Interviewer: The target is a bacterial peroxiredoxin: MTQTSSSVAGAGAAGLRGKKLGVLLATAPASSNFAPVVALLSTALEEGLSVYLYCIDDGVRCAGTAELQALKARGLNLFACAYGAHRRHIAVDETAAFSGLTVVSDLIAGTDTFIAFT

The starting nanobody, numbered sequentially along its chain, is: QVQLVESGGGLAKPGGSLRLSCVATGTISSDYAMGWYRQAPGKDRELVAEIKSDGSTNYADSVKGRFTISRDDAKNAVYLQMSDLKSEDTAVYYCNIKQKEKLFDESYPISYWGQGTRVTVSS

Predicted complex (target, then binder):
């Protein structure tokens, strides 16, 4: 009997487990960025990565979406900009961890891969 | 991250009492502040009461002498005992936790909010 890897094209699952992915999302749910970000985060969670999303600017509106809340229930670390919410007259709520911009610099420095969607 | 679950809201008559509870779950630091904010229709959200890890408290002037905040560190919980309720106390009450979190190298302030529990005081 021959052992074969079932890993699909791209990065091997064992090589990614425990890695950290950081994502910055600056655009609203209606933007063409939203679906790709959701798919990326979902796949990263399935592959066993530690996944961090920071919603900034218009991206703050994404935090309460059903898509991101479902990912949060699966282990997504979801942050939103308190200043961005205030400027947009969005009440801070239970959908995210609200913070300032120092979290972004920590995510850039501390994750293995960091991707911004602006 | 942290989740907050409020309970204890409801209907009360003027002069009555209610006790709000909020339990924090998730990654909770040993040095956190928890408290209650409220928002009445058409008004801005305002601090009601806050209790820090050292036990010190801060109350809005409008509730001093009527409301008492307390904490139970074993349960990561905060309670708001509301007495001598007035119609002006009608609002949605939101639990809040403020703590410093270390993700990688640095600690930074993070705030979490509950969904809110409604308190209605009517004659």
């Amino acid at each position: 009997m021959t052992q074969t890897s079932s890993s699909v094209a791209g990065a091997g699952a064992a090589g990614l487990r425990g890695k950290k992915l950081g994502v910055l999302l600056a655009t609203a749910p209606a933007s063409s960025n939203f679906a790709p970000v959701v798919a990326l985060l979902s796949t990263a969670l399935e592959e066993g990565l530690s996944v961090y999303l920071y919603c900034i600017d218009d991206g703050v509106r994404c935090a309460g979406t059903a898509e991101l809340q479902a990912l949060k229930a699966r282990g997504l670390n979801l942050f939103a900009c308190a200043y961005g919410a205030h400027r947009r007259h969005i009440a801070v709520d239970e959908t995210a961890a609200f913070s300032g911009l120092t979290v972004v610099s920590d995510l850039i420095a501390g994750t293995d891969t960091f991707i911004a969607f602006t | 991250q942290v989740q907050l679950v409020e309970s204890g809201g409801g209907l009360a008559k003027p002069g009555g009492s209610l006790r709000l509870s909020c339990v924090a779950t998730g990654t909770i630091s040993s040095d956190y502040a928890m408290g209650w904010y409220r928002q009445a229709p058409g008004k801005d959200r305002e601090l009601v009461a806050e209790i820090k890890s050292d036990g010190s408290t801060n109350y809005a002037d409008s509730v001093k002498g009527r409301f008492t905040i307390s904490r139970d560190d074993a349960k990561n919980a905060v309670y708001l005992q509301m007495s001598d309720l007035k119609s002006e106390d009608t609002a949605v009450y939101y639990c809040n936790i403020k703590q410093k979190e270390k993700l990688f190298d640095e600690s930074y302030p993070i705030s979490y909010w509950g969904q809110g529990t409604r308190v209605t005081v009517s004659s």

Designer: Every structure and outcome here comes from computational prediction of the interface, not from measurement.

Interviewer: The first design swaps binder Phe104 to Ala and Ser111 to Asp, both in CDR3. Phe104 nestles among target Lys20, Tyr52, Asp106, Leu107, Gly110 and Thr111, while Ser111 pairs backbones with target Phe98. Would you expect a looser hold?

Designer: Yes, the predicted hold is far looser, with no reliable placement. Losing the large ring probably leaves a gap, though neither swap is tested alone.

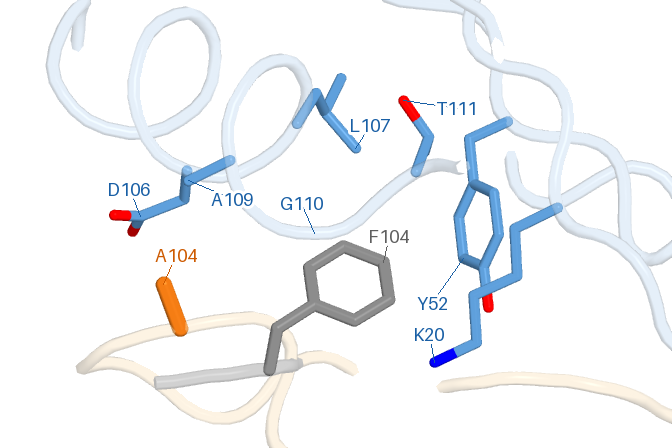
Phe104 to Ala, with the old side chain gray, the new one orange, and target residues including Tyr52 and Leu107 blue. Dashes in these pictures mark polar contacts in a single prediction; the text follows the consensus of the predictions, so the two can differ.

Interviewer: From the start again, take Phe104 to Leu, Asp105 to Arg and Ser111 to Glu. Binder Asp105 only grazes target Asp106. Is this design predicted to bind less well?

Designer: No, better binding is predicted, making this the current lead. Leu104 keeps the ring's contacts. Arg105 lies against target Asp106, Ala109 and Gly110, its backbone hydrogen-bonding to Asp106, and Glu111 adds contact with target Phe98. Replacing a negative charge near an aspartate plausibly helps, but the swaps share the credit.

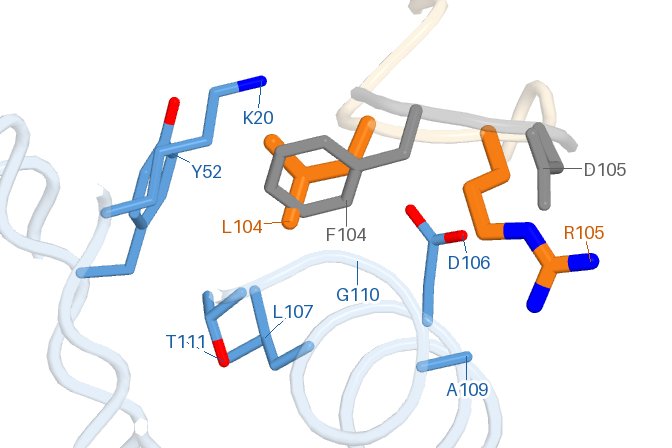
Phe104 to Leu and Asp105 to Arg, near target Tyr52, Asp106 and Ala109.

Interviewer: Next come Leu104 to Ile, Ile110 to Val and Tyr112 to Leu. Binder Ile110 touches target Phe79 and Ala97, and Tyr112 also meets that alanine. Better or worse?

Designer: Far worse in prediction, with no convincing complex. These hydrophobic contacts may depend on exact shape.

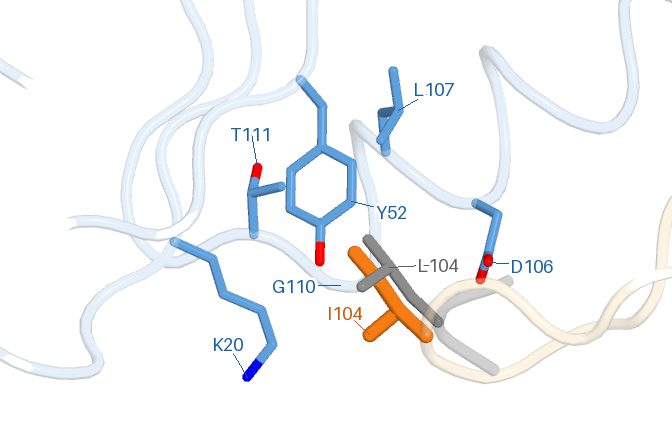
Leu104 to Ile, beside target Lys20, Tyr52 and Leu107.

Interviewer: Binder Leu103 rests on target Phe79 and Val103. Tell me what Leu103 to Ala with Leu104 to Pro does to affinity.

Designer: It sharply lowers predicted affinity, and the docking becomes uncertain. Alanine offers less hydrophobic surface, and proline may distort the backbone that bonds to target Asp106.

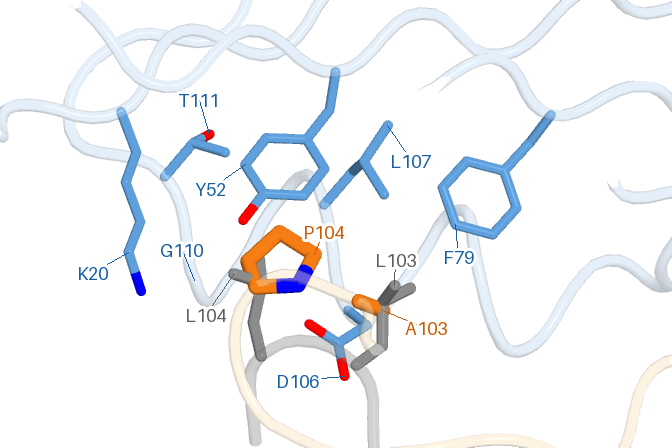
Leu103 to Ala and Leu104 to Pro, near target Tyr52, Phe79 and Asp106.

Interviewer: Would you expect Leu103 to Phe, Arg105 to Asn and Glu111 to Tyr to loosen the hold? The old residues touch target Phe79, Asp106 and Phe98, respectively.

Designer: Yes, the predicted hold loosens greatly. Bulky rings might crowd the interface, but there is no trustworthy structure to show it.

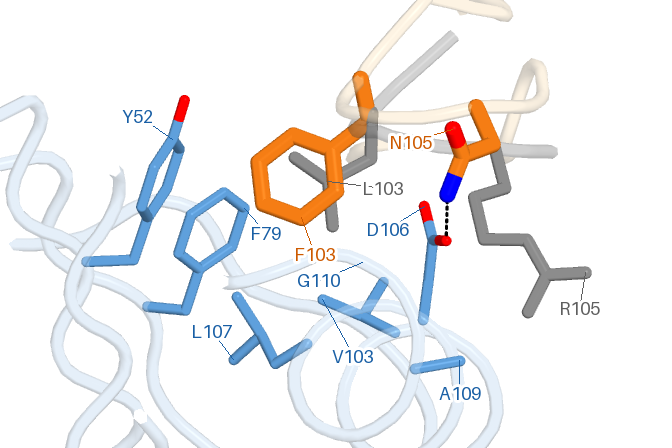
Leu103 to Phe and Arg105 to Asn, near target Phe79, Asp106 and Ala109.

Interviewer: Binder Leu104 and Arg105 both meet target Asp106 and Gly110. Is a design with Leu104 to Gly and Arg105 to Phe expected to bind less well?

Designer: Yes, much weaker binding is predicted, without a clear binding mode. Glycine removes the packing side chain and probably makes the loop floppier.

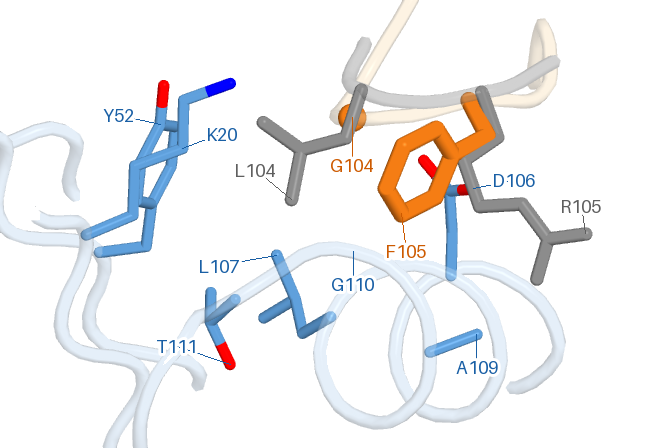
Leu104 to Gly and Arg105 to Phe, overlaid on the earlier pose near target Asp106 and Gly110.

Interviewer: Consider Leu104 to Arg, Arg105 to Asp and Ile110 to Pro, where the old residues contact target Leu107, Asp106 and Ala97, respectively. Better or worse than the current lead?

Designer: Much worse by prediction, and the placement is unreliable. A charge on a greasy patch, repulsion from target Asp106 and a constrained backbone could each contribute.

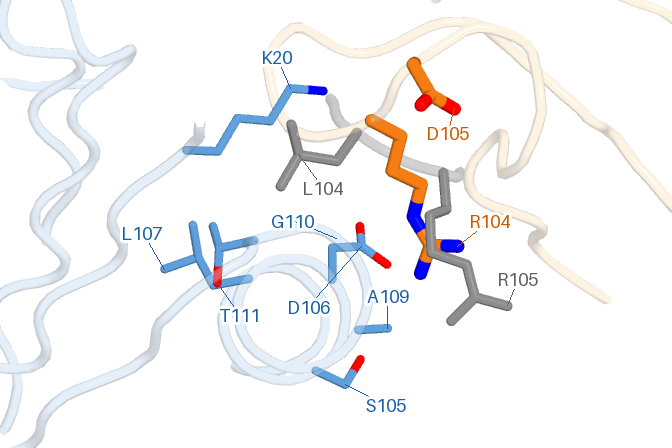
Leu104 to Arg and Arg105 to Asp, near target Lys20, Asp106 and Leu107.

Interviewer: Binder Tyr108 lies against the target helix at Thr102, Val103 and Asp106. What does Tyr108 to Glu alone do to affinity?

Designer: Computed affinity drops steeply, and no dependable complex emerges. Glutamate likely brings an unwelcome negative charge near target Asp106.

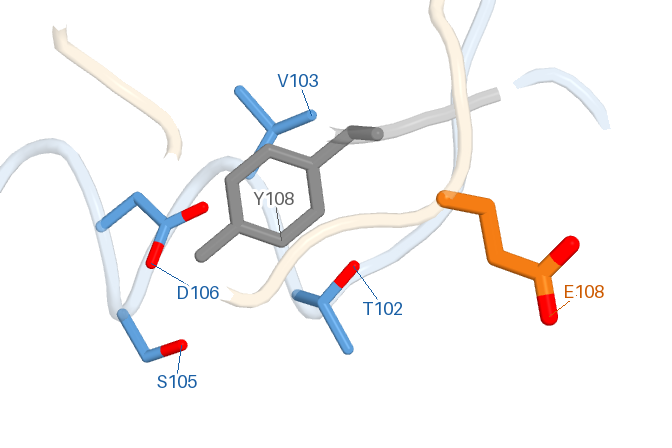
Tyr108 to Glu, beside target Thr102, Val103 and Asp106.

Interviewer: Now take Tyr108 to Thr, at that same helix, with Pro109 to Tyr. The proline just brushes target Phe98 and Ser99. Would you expect a looser hold?

Designer: No, the predicted hold tightens, and this becomes the current lead. Thr108 hydrogen-bonds to target Thr102 and touches Val103, while binder Tyr109 remains peripheral. Binder Arg105 and Glu106 gain hydrogen bonds to target Ala109 and Asp106, and target Val103 now meets binder Ile110 instead of Leu103. Either swap may help the loop settle.

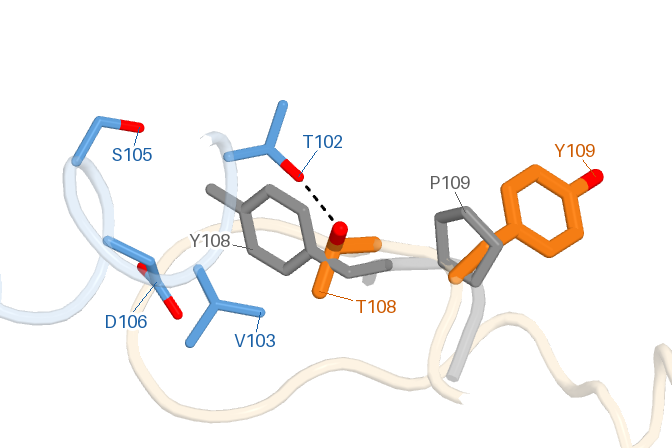
Tyr108 to Thr and Pro109 to Tyr, near target Thr102 and Val103.

Interviewer: Next are Leu103 to Phe, Arg105 to Lys and Glu106 to Tyr. The leucine touches target Tyr52 and Phe79, and the other two bond to target Asp106 through their backbones. Is this design expected to bind less well than the current lead?

Designer: Yes, far weaker binding is predicted. Phe103 trades target Phe79 for Leu107, Lys105 loses target Ala109 and Gly110, and binder Leu104 loses target Lys20, Tyr52 and its hydrogen bond. Tyr106's new packing against target Ser105 and Asp106 apparently cannot compensate.

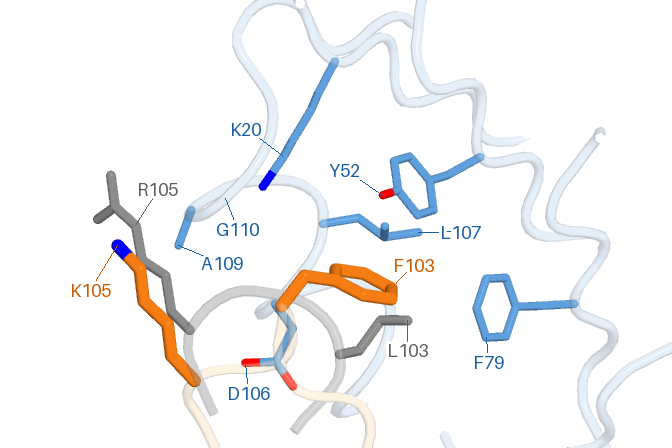
Leu103 to Phe and Arg105 to Lys, near target Tyr52, Phe79 and Ala109.

Interviewer: Take Arg105 to Lys, Glu111 to Met and Tyr112 to Ile. The old residues meet target Ala109, Phe98 and Ala97, respectively. Is binding better or worse?

Designer: Far worse, as modelled, with no settled placement. Lysine may not reproduce arginine's bond to the target backbone, but the other swaps could matter as much.

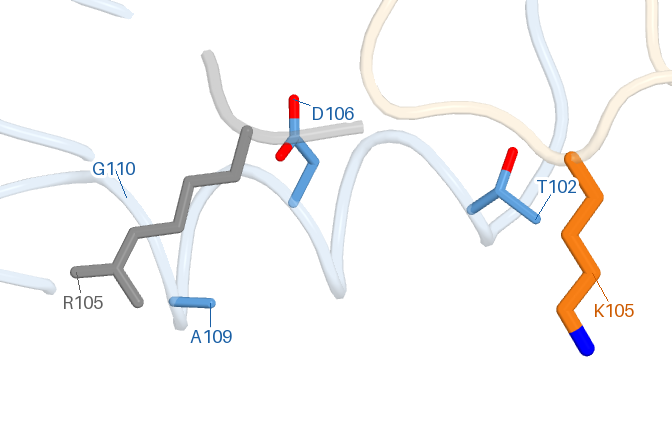
Arg105 to Lys, overlaid on the earlier pose near target Asp106, Ala109 and Gly110.

Interviewer: Binder Tyr112 leans on target Ala97. What does Tyr112 to Gln alone do to affinity?

Designer: It greatly lowers predicted affinity. Gln112 only skims target Lys72, Leu76 and Asn77. Binder Thr108 loses its hydrogen bond, and Ile110 and Glu111 lose packing, so the ring may brace this whole stretch.

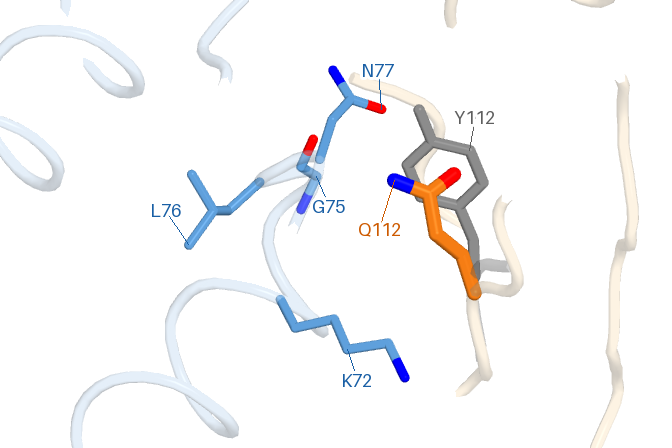
Tyr112 to Gln, with the old binder overlaid on the new pose, near target Lys72, Leu76 and Asn77.

Interviewer: Binder Leu104 still sits by target Tyr52 and Leu107, and Ile110 by target Phe79, Ala97 and Val103. Would you expect Leu104 to Thr with Ile110 to Leu to loosen the hold?

Designer: Yes, a much looser hold is expected, and no credible arrangement appears. Threonine may be too small and polar here, though the reshaped side chain at 110 could also hurt.

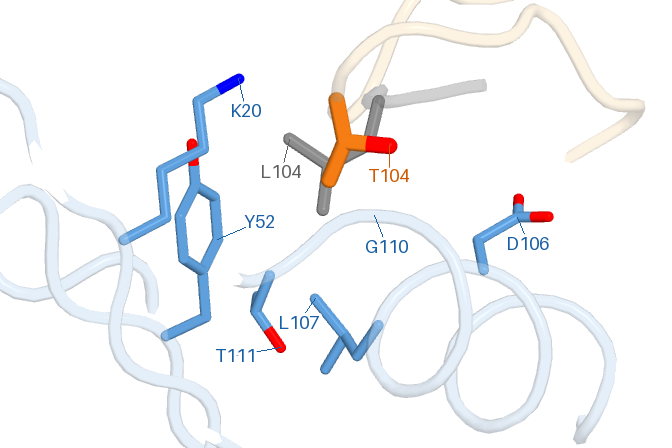
Leu104 to Thr, beside target Lys20, Tyr52 and Leu107.

Interviewer: Is a design with Arg105 to Pro and Ile110 to Arg predicted to bind less well? Arg105 bonds to target Asp106 and Ala109, while Ile110 has those hydrophobic neighbours.

Designer: Yes, far weaker binding is predicted, with the docking unresolved. Proline cannot donate a backbone hydrogen bond, and arginine probably suits the nonpolar patch poorly.

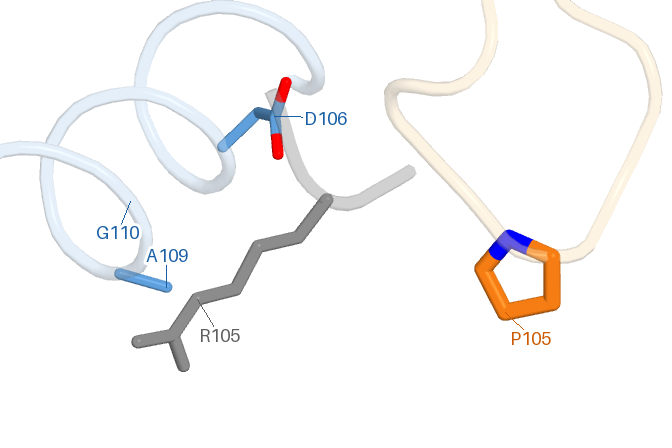
Arg105 to Pro, overlaid on the earlier pose near target Asp106, Ala109 and Gly110.

Interviewer: Binder Leu103 lies against target Tyr52 and Phe79. Does Leu103 to Ser leave binding better or worse?

Designer: Much worse in prediction, with no well-defined complex. Small, polar serine presumably cannot cover those aromatic rings.

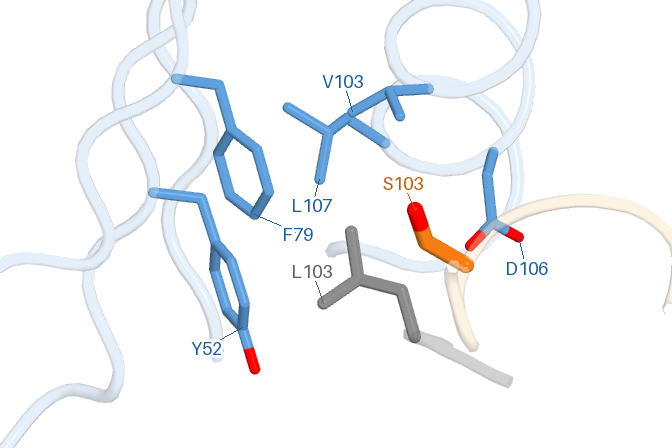
Leu103 to Ser, overlaid on the earlier pose near target Tyr52 and Phe79.

Interviewer: Binder Thr108 bonds to target Thr102 and touches Val103. Tell me what Thr108 to His does to affinity.

Designer: It raises predicted affinity, so this is now the current lead. His108 hydrogen-bonds to target Thr102 and Asp106 and rests against both and Val103, although binder Ile110 loses that valine. Histidine seems to combine a ring's packing with well-placed polar atoms.

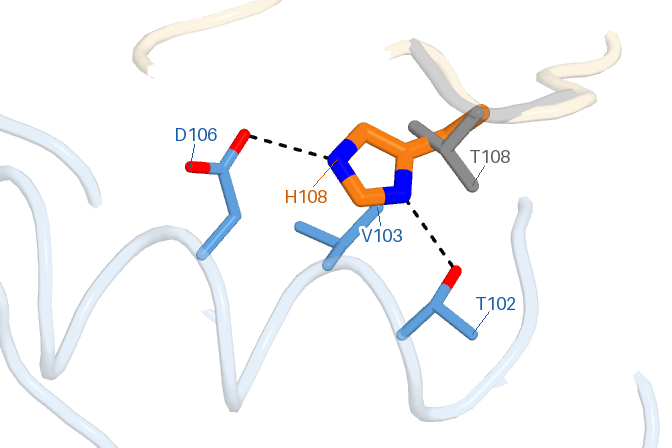
Thr108 to His, beside target Thr102, Val103 and Asp106.

Interviewer: Consider His108 to Tyr, Ile110 to Ser and Glu111 to Ser. The old residues meet that target helix, Ala97 and Phe98, respectively. Would you expect a looser hold?

Designer: Yes, the modelled hold is far looser, and the binder shifts. Tyr108 touches target Phe79, Thr102 and Val103 without histidine's hydrogen bonds. Ser110 hardly reaches target Phe98, and Ser111 keeps only its backbone bond. Lost bonding and lost packing probably both count.

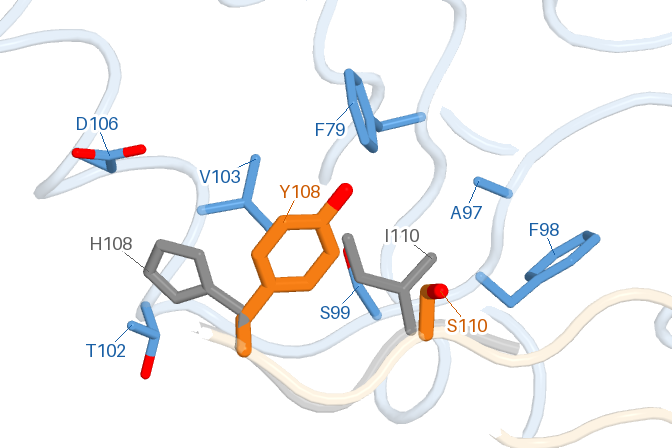
His108 to Tyr and Ile110 to Ser, near target Phe79, Ala97, Thr102 and Asp106.

Interviewer: Which design is best overall?

Designer: The one carrying Phe104 to Leu, Asp105 to Arg, Tyr108 to His, Pro109 to Tyr and Ser111 to Glu. It has a confidently modelled interface and is predicted to bind far better than the start: QVQLVESGGGLAKPGGSLRLSCVATGTISSDYAMGWYRQAPGKDRELVAEIKSDGSTNYADSVKGRFTISRDDAKNAVYLQMSDLKSEDTAVYYCNIKQKEKLLRESHYIEYWGQGTRVTVSS

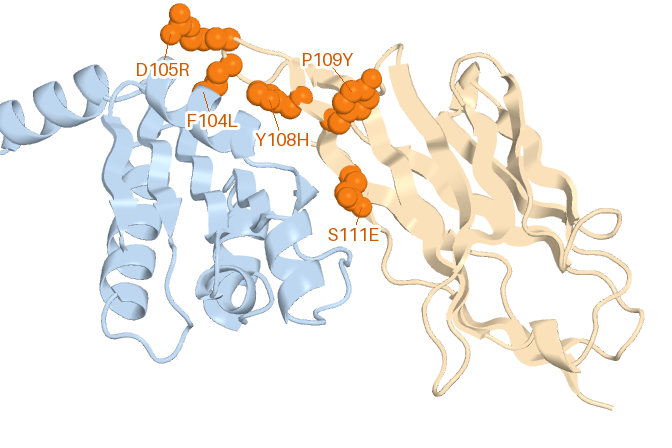
The final complex, with the target pale blue, the binder pale orange and side chains differing from the start as orange spheres.

Interviewer: What does this target want from a binder?

Designer: The predictions favor a CDR3 that combines fitted hydrophobic packing with hydrogen bonds around target Asp106. They favor leucines at binder 103 and 104, covering target Tyr52, Phe79 and Leu107, with arginine at 105 and histidine at 108 along the target helix. Binder Ile110 and Tyr112 meet target Ala97, while binder Glu106 and Glu111 supply backbone bonds. Framework Arg45, Trp113 and Gln115 contact the target loop from Val92 to Glu94, though they go untested.

Single swaps argue against serine at binder 103, glutamate at 108 and glutamine at 112. Combined swaps suggest, less firmly, avoiding small, charged or beta-branched residues at 104, prolines at contact positions, and replacements for Arg105 or Ile110, even conservative ones.